# An antibody Fv against a PTS sugar transporter subunit IIA

The site on this target, the PTS sugar transporter subunit IIA of Lacticaseibacillus, poses a problem of mixed chemistry. It presents basic side chains, loops carrying aromatic and acidic groups, and an exposed nonpolar helix face. An antibody must meet all of these at once, and any charge it covers must be compensated for lost water. All structures and outcomes here are computed predictions, untested by experiment.

Target sequence: MEIRPDQIKLDFDVESYRDALGQLCADFRKQGLVDAEYYEEILSREKRYPTGFKFPSVGVAIPHTDYNPYKRRGIMVARLKAPVLVRRIDVPSEEIPVSFILLTLPDGGHAQLDFLMNMISVFKNESKVKVLETTKNTELMADILNGR

Starting Fv: VH: EVQLQESGPSLVKPSQTLSLTCSVTGDSISSDDLSWIRKFPGNKLEYMGYIWDKDHTNYHPSLKSRISITRDTSKNQHYLQLSSVTTEDTATYYCANDGDVYWGEGTLVTVSA VL: DIVLTQSPATLSVTPGDSVSLSCRASQSVSIGLHWYQQKSHESPRLLIKYILFLMSGIPSRFSGSGSGTDFTLSINSVETEDFGMYFCQQASYRYPTFGGGTKLEIK

Structure prediction before any mutation:
Amino acid sequence: MEIRPDQIKLDFDVESYRDALGQLCADFRKQGLVDAEYYEEILSREKRYPTGFKFPSVGVAIPHTDYNPYKRRGIMVARLKAPVLVRRIDVPSEEIPVSFILLTLPDGGHAQLDFLMNMISVFKNESKVKVLETTKNTELMADILNGR
Amino acid sequence: EVQLQESGPSLVKPSQTLSLTCSVTGDSISSDDLSWIRKFPGNKLEYMGYIWDKDHTNYHPSLKSRISITRDTSKNQHYLQLSSVTTEDTATYYCANDGDVYWGEGTLVTVSA
Amino acid sequence: DIVLTQSPATLSVTPGDSVSLSCRASQSVSIGLHWYQQKSHESPRLLIKYILFLMSGIPSRFSGSGSGTDFTLSINSVETEDFGMYFCQQASYRYPTFGGGTKLEIK
Repeated sequence: MEIRPDQIKLDFDVESYRDALGQLCADFRKQGLVDAEYYEEILSREKRYPTGFKFPSVGVAIPHTDYNPYKRRGIMVARLKAPVLVRRIDVPSEEIPVSFILLTLPDGGHAQLDFLMNMISVFKNESKVKVLETTKNTELMADILNGR
Repeated sequence: EVQLQESGPSLVKPSQTLSLTCSVTGDSISSDDLSWIRKFPGNKLEYMGYIWDKDHTNYHPSLKSRISITRDTSKNQHYLQLSSVTTEDTATYYCANDGDVYWGEGTLVTVSA
Repeated sequence: DIVLTQSPATLSVTPGDSVSLSCRASQSVSIGLHWYQQKSHESPRLLIKYILFLMSGIPSRFSGSGSGTDFTLSINSVETEDFGMYFCQQASYRYPTFGGGTKLEIK
């Protein structure tokens, strides 16, 4: 999966993780990629299987669901204006501050795993994260997130 | 630290209802999410079902007519009821929460005449 | 239901050996494949989520790989505390299921 600059939101202003998911899912719905049930599927999945990743210098949420009613591809990357609390994937009794949300529509296979591996590699790199947190150049952000 | 503990009878007669309680203690953010899993003799695991977001349940299809998972959030307790048991229901019963990350110690239930 | 077939059923090794445990799904489970360990007289313990993500506190000698329908749990240099049962689990938005398990035992 390739991330395009038009899939990146800068300074995304939200009150909570729930609010962030609601706005991102609504955006997917506006694009005709999902139906009204998608938000509830994402929210229900995150309640049971939280996806807060704690990296050395940043928290990242990677919410996902197998629910893809129209079989569409979709990616949205949101850099939050202020961090929100998300339950930690490997210690779900803890919450961590998250500054990036990476929302994808499932493809059911290798590309989804490769995306996860690429994102883990990018966000482990503190120098790349410093650029991702500060730049307003979405072409540069897309290049970094794509592993270039 | 999240702690789970199963409790209930260790012996149940065939045709009776097996009733177990799972008590959750410690700092769990998601108090509504709880699963019941059992291990049969021979080390086979079966996911029996789970409850989430208060009223929503998902049960193993083969158990749907016999199983009920409920909760009392004021006590941080969840309950398993399995009706019309047979000797094939003999197993160690576990509760788990937070997407099956935290598990109880398990309780052996024997179904015998 | 998604059937998960684990092989071998039993694996006998000497401490220090490196091993691979197989899990094959009857259909694609995307990234929703997880690994559990269960030692004698203990509860199952989640080792790996999403094929490859090592849970907090799990030794780095454990690793996961695979995709689609074929998945592998690897243990580099088995230690005496590693003997026990290993289960794969699929946990998609459908009903979760477990594999039949692999017993790792001392030779």

Residues are numbered sequentially along each chain, without an antibody numbering scheme. Binder residues are marked VH or VL. Each mutant is made from, and compared with, the best design so far, called the incumbent.

## The VH loops and the basic patch

The first mutant combines VH D98Q and G99W in CDR-H3. VH Asp98 forms a salt bridge with target Arg87 and rests against Pro92, while VH Gly99 makes a main-chain hydrogen bond with target Arg48. The pair is predicted to bind more weakly. The tryptophan spreads over target Arg48, Pro50, Arg87, Pro92 and Ser93 and hydrogen-bonds to the Lys47 backbone, but the glutamine makes little contact and VH Asp33 trades Arg48 for Lys47. The added surface may not repay the disturbed charge pairs.

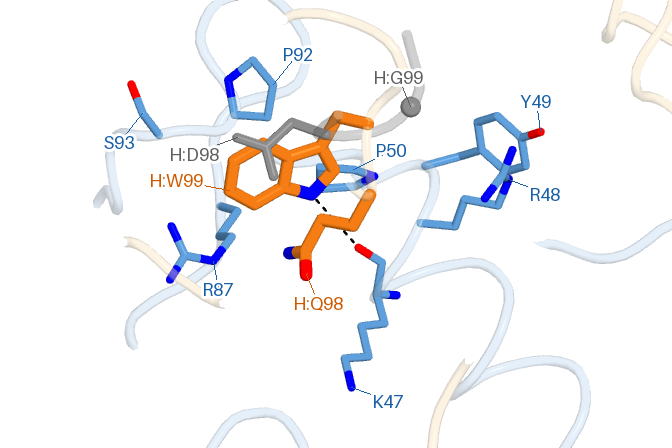
VH G99W and D98Q near target Lys47, Arg48, Arg87 and Pro92, with old side chains gray, new ones orange and target residues blue. In every panel, a dashed line is a polar contact in that particular model; only those that persist from model to model count as bonds in the text.

VH S30D in CDR-H1 and W52H in CDR-H2 replace residues that only graze target Arg87 and Ser44, respectively. This mutant ranks far lower, and the calculation finds no reliable binding arrangement. Such light original contacts do not explain the result, and neither mutation can be singled out.

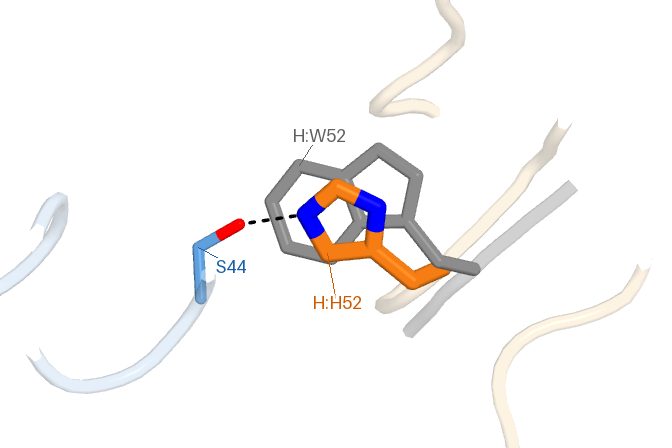
VH W52H and target Ser44.

VH D33V, in CDR-H1, replaces an aspartate that lies against target Arg48 and forms a salt bridge with it. Predicted affinity is much lower, and the Fv cannot be placed with confidence. Valine offers the arginine no countercharge, so the starting design probably depends on this ion pair.

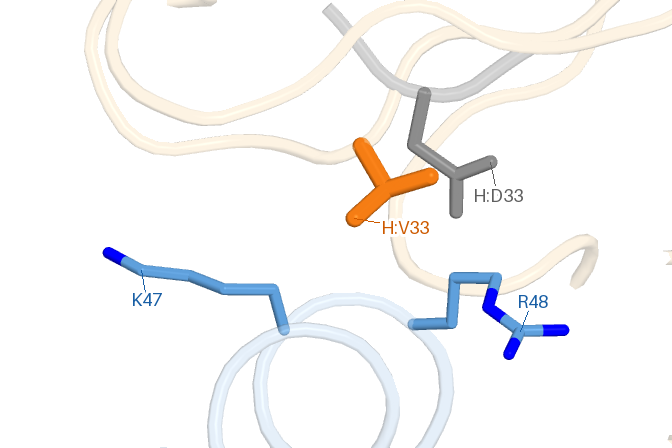
VH D33V with target Lys47 and Arg48.

## The nonpolar helix and the VH–VL junction

In CDR-L2, VL L52I changes a leucine that touches target Met117. The calculation favors this mutant, which becomes the incumbent. Isoleucine reaches target Leu113 and Leu116 as well as Met117, and VL Ser92 gains contact with target Asp66. Since the two side chains are isomers, the benefit probably comes from shape, with branching nearer the backbone fitting this helix face better.

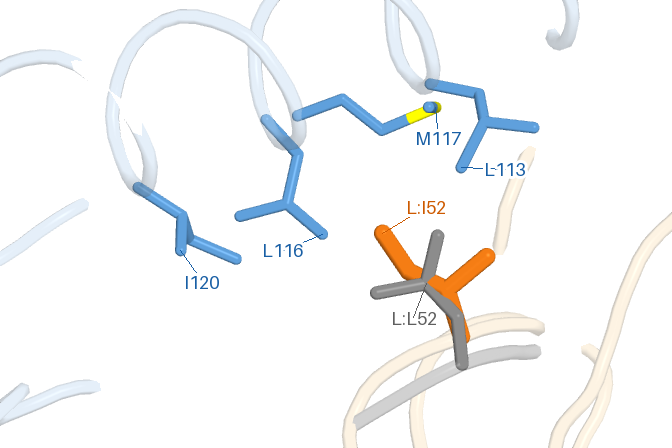
VL L52I beside target Leu113, Leu116, Met117 and Ile120.

VH W52Q is paired with VL P96F in CDR-L3. In the incumbent, VH Trp52 hydrogen-bonds to target Ser44 and VL Pro96 brushes target Tyr49. The combination is computed to be unfavorable. Glutamine preserves the hydrogen bond and phenylalanine gains no real contact, while VH Asp33 and Asp100 both lose their salt bridges to target Arg48. The cost thus seems to be indirect, arising around the arginine.

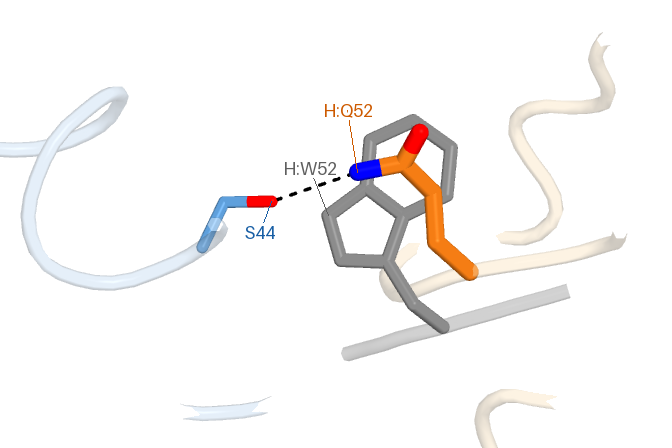
VH W52Q and target Ser44.

VH D98G removes the side chain that pairs with target Arg87 and touches Pro92. It comes with VL A91V, at a CDR-L3 position in faint contact with target Tyr49 and Asp66. This mutant is predicted to bind more tightly, and both mutations are carried forward. Valine lies against target Tyr49, and its backbone hydrogen-bonds to Arg45. VL His34 also meets Tyr49, and VL Lys49 bonds to the target Ile89 backbone. Better packing around the tyrosine may outweigh the lost salt bridge and the lost hydrogen bonds from VH Trp52 to target Ser44 and VL Tyr50 to target Arg45, though the glycine could also contribute.

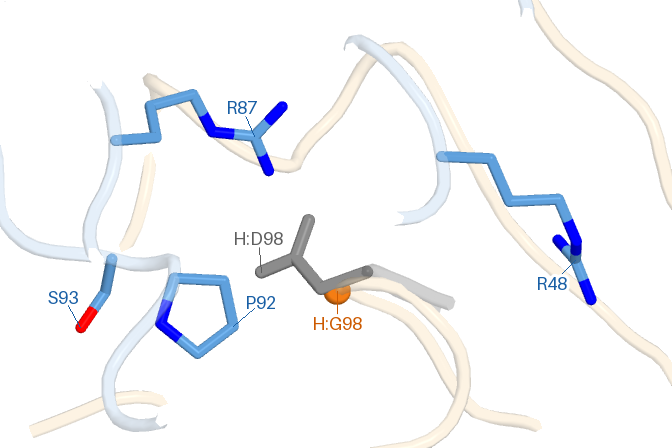
VH D98G near target Arg48, Arg87, Pro92 and Ser93.

## The polar center beneath CDR-L1 and CDR-L3

VL S30R lengthens a CDR-L1 side chain that hydrogen-bonds to target Gln112. The mutant is strongly disfavored by the calculation. The arginine lies against target Met117 and the Fv shifts, separating VH Asp53 from target Lys47 and VL Ile31 from target His64. A long cation apparently cannot be accommodated in the original arrangement.

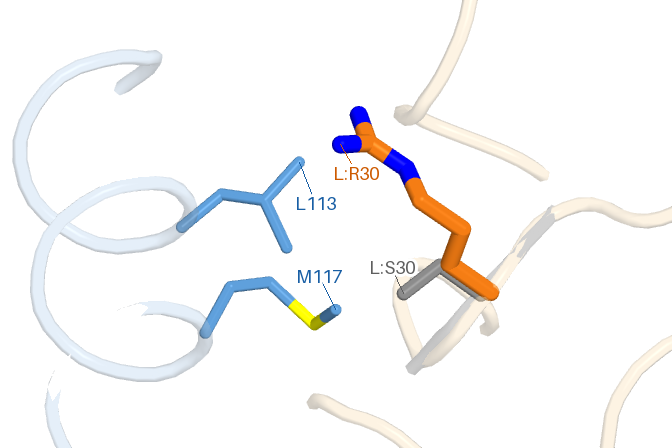
VL S30R with target Leu113 and Met117, the old binder superimposed on the new pose.

The next mutant introduces VH W52D and VL G32D. The tryptophan now rests against target Ser44, and the CDR-L1 glycine has no stable partner. Predicted affinity is higher, and this becomes the incumbent. VL Asp32 forms a salt bridge with target Arg45 and a hydrogen bond with His64, despite the like charge of Asp66 nearby. VH Asp52 only skims target Lys47. Elsewhere, VH Asp32 pairs with target Arg87, VL Tyr93 makes a backbone hydrogen bond to target Asp66, and VL Ser30 releases target Gln112. The direct contacts point to VL Asp32, but both acids suit this basic surface and neither is tested alone.

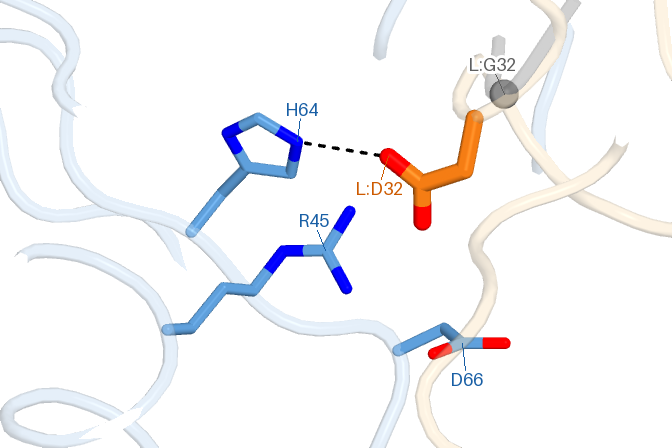
VL G32D among target Arg45, His64 and Asp66.

VL S92V alters a CDR-L3 serine at the edge of contact with target Arg45 and Asp66. It ranks lower. Valine presses against Asp66, and the neighboring VL Tyr93 loses its backbone hydrogen bond to that residue. Exchanging a polar bond for a nonpolar contact with a carboxylate is probably a poor trade.

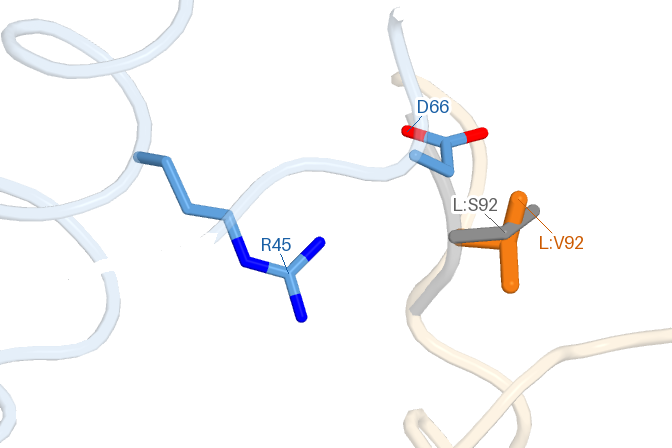
VL S92V with target Arg45 and Asp66.

## CDR-L2 and the nonpolar surface

VL Y50N is combined with the reversion VL I52L. The tyrosine covers target His64 and Ile89, and the isoleucine covers target Leu113, Leu116 and Met117. The mutant is predicted to bind more weakly. Both replacements make only glancing contact, and the salt bridge between VH Asp32 and target Arg87 disappears. Lost packing is the likely cause, but the earlier comparison of leucine with isoleucine suggests that the reversion could explain much of it, leaving the tyrosine's share uncertain.

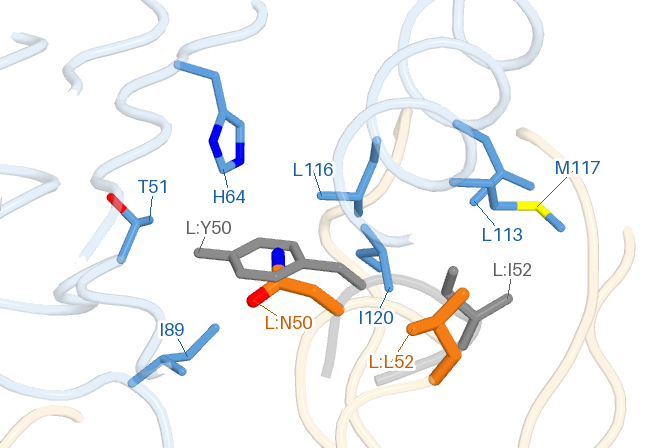
VL Y50N and I52L near target His64, Ile89, Leu113, Leu116 and Met117.

VL I51V and F53I shrink two neighbors in the same loop. VL Ile51 touches target Leu113, and VL Phe53 touches target Phe53, Ile89 and Asp90. Predicted affinity is essentially unchanged, so the incumbent stays. Valine keeps Leu113, isoleucine keeps target Phe53 while exchanging Ile89 and Asp90 for Leu116, and VL Ser67 meets target Gly109. These positions seem to accept more than one nonpolar shape.

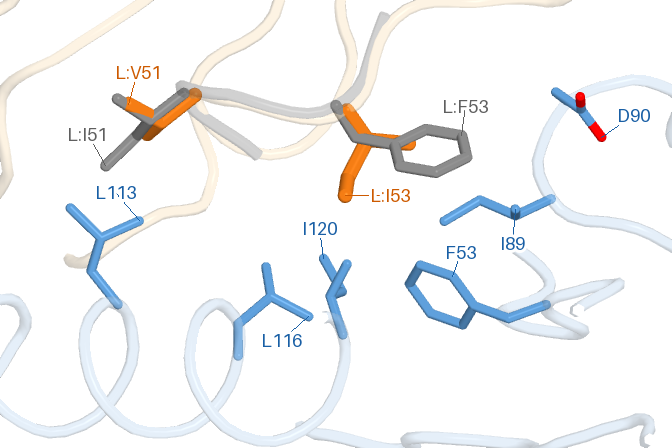
VL F53I and I51V near target Phe53, Ile89, Asp90, Leu113 and Leu116.

## The basic patch and its rim

VH D33V returns, now with VL P96V. The aspartate still pairs with target Arg48, and the proline still brushes target Tyr49. The mutant ranks about level with the incumbent and is not adopted. VH Val33 lies against target Lys47 and Arg48, while VL Val96 remains peripheral. Target Arg87 exchanges its salt bridge with VH Asp32 for a hydrogen bond with VH Ser31. New contacts also join VL Lys49 to target Ile89 and VL Tyr93 to target Glu41, perhaps offsetting the losses.

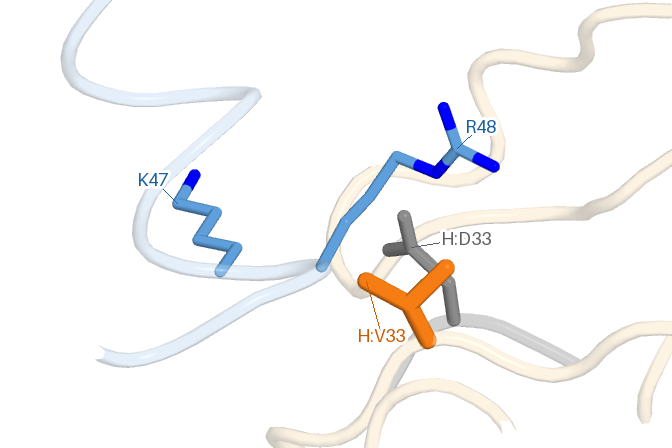
VH D33V, from the mutant with VL P96V, beside target Lys47 and Arg48.

Another mutant removes the same Arg48 salt bridge through VH D33V and adds VL R94K, at a CDR-L3 position with no persistent target contact. The calculation shows no clear preference, and the incumbent is retained. Valine again meets target Lys47 and Arg48, and the new lysine finds no partner. As D33V is now tolerated alongside two different mutations, the interface built up since the start probably relies less on this one ion pair.

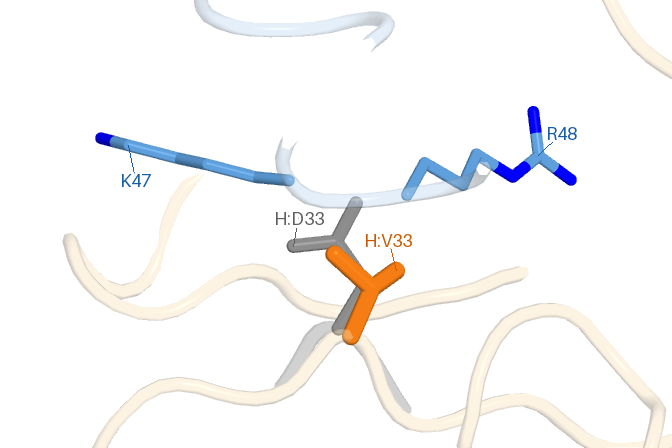
VH D33V, from the mutant with VL R94K, beside target Lys47 and Arg48.

VH D53W in CDR-H2 accompanies VH Y102N in CDR-H3. The aspartate forms a salt bridge with target Lys47, while the tyrosine lies over target Pro92 and Ser93 and hydrogen-bonds to the serine, including its backbone. Predicted affinity is lower. Tryptophan touches Lys47 without balancing its charge, and asparagine loses hold of the target. Gains elsewhere, including a salt bridge from VH Lys54 to target Glu40, apparently fail to compensate, and either mutation could be responsible.

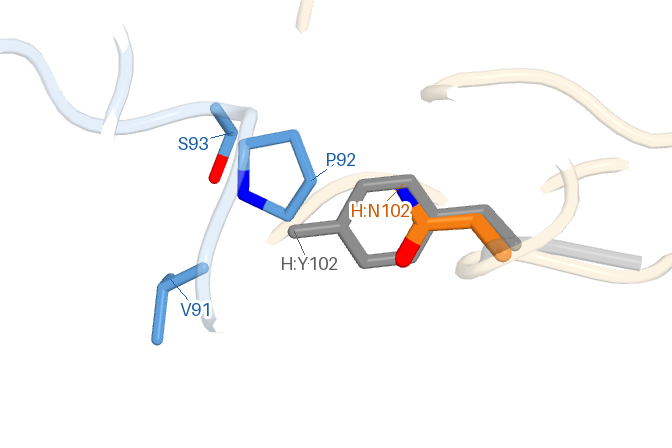
VH Y102N near target Val91, Pro92 and Ser93.

## The interface as a whole

The best design carries VH W52D and D98G with VL G32D, L52I and A91V. It ranks far higher than the starting Fv, and its interface is predicted with confidence.

Final Fv: VH: EVQLQESGPSLVKPSQTLSLTCSVTGDSISSDDLSWIRKFPGNKLEYMGYIDDKDHTNYHPSLKSRISITRDTSKNQHYLQLSSVTTEDTATYYCANGGDVYWGEGTLVTVSA VL: DIVLTQSPATLSVTPGDSVSLSCRASQSVSIDLHWYQQKSHESPRLLIKYIIFLMSGIPSRFSGSGSGTDFTLSINSVETEDFGMYFCQQVSYRYPTFGGGTKLEIK

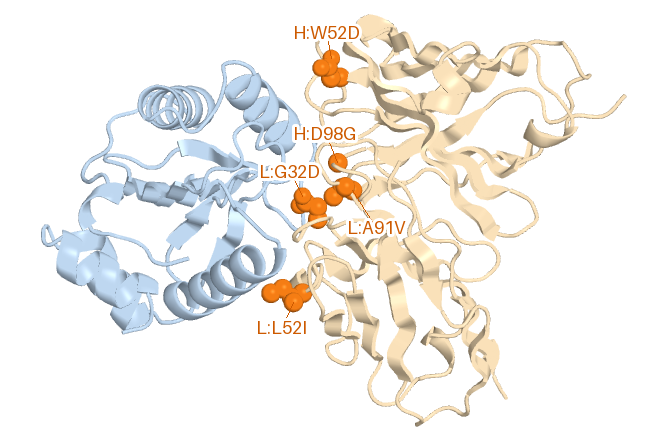
The final complex, with the target pale blue, the binder pale orange and side chains that differ from the start as orange spheres.

The predictions favor acidic partners for the target's basic residues. Arg48 is held by VH Asp33 and Asp100, with hydrogen bonds from VH Ser35, Tyr47 and the Gly99 backbone, although Asp33 becomes replaceable in the improved design. Target Lys47 pairs with VH Asp53, Arg87 with VH Asp32, and Arg45 with VL Asp32.

On the nonpolar surfaces, the predictions favor isoleucine over leucine at VL 52, against target Leu113, Leu116 and Met117, with latitude among nonpolar side chains at VL 51 and 53. With less certainty, since these were changed only in pairs, they favor valine at VL 91 against target Tyr49, tyrosine at VL 50 over target His64 and Ile89, and tyrosine at VH 102 over target Pro92 and Ser93.

They disfavor arginine at VL 30 and valine in place of the small polar serine at VL 92. They also argue against bulky additions at VH 99 or VL 96, each of which appears in a mutant with disrupted salt bridges to target Arg48.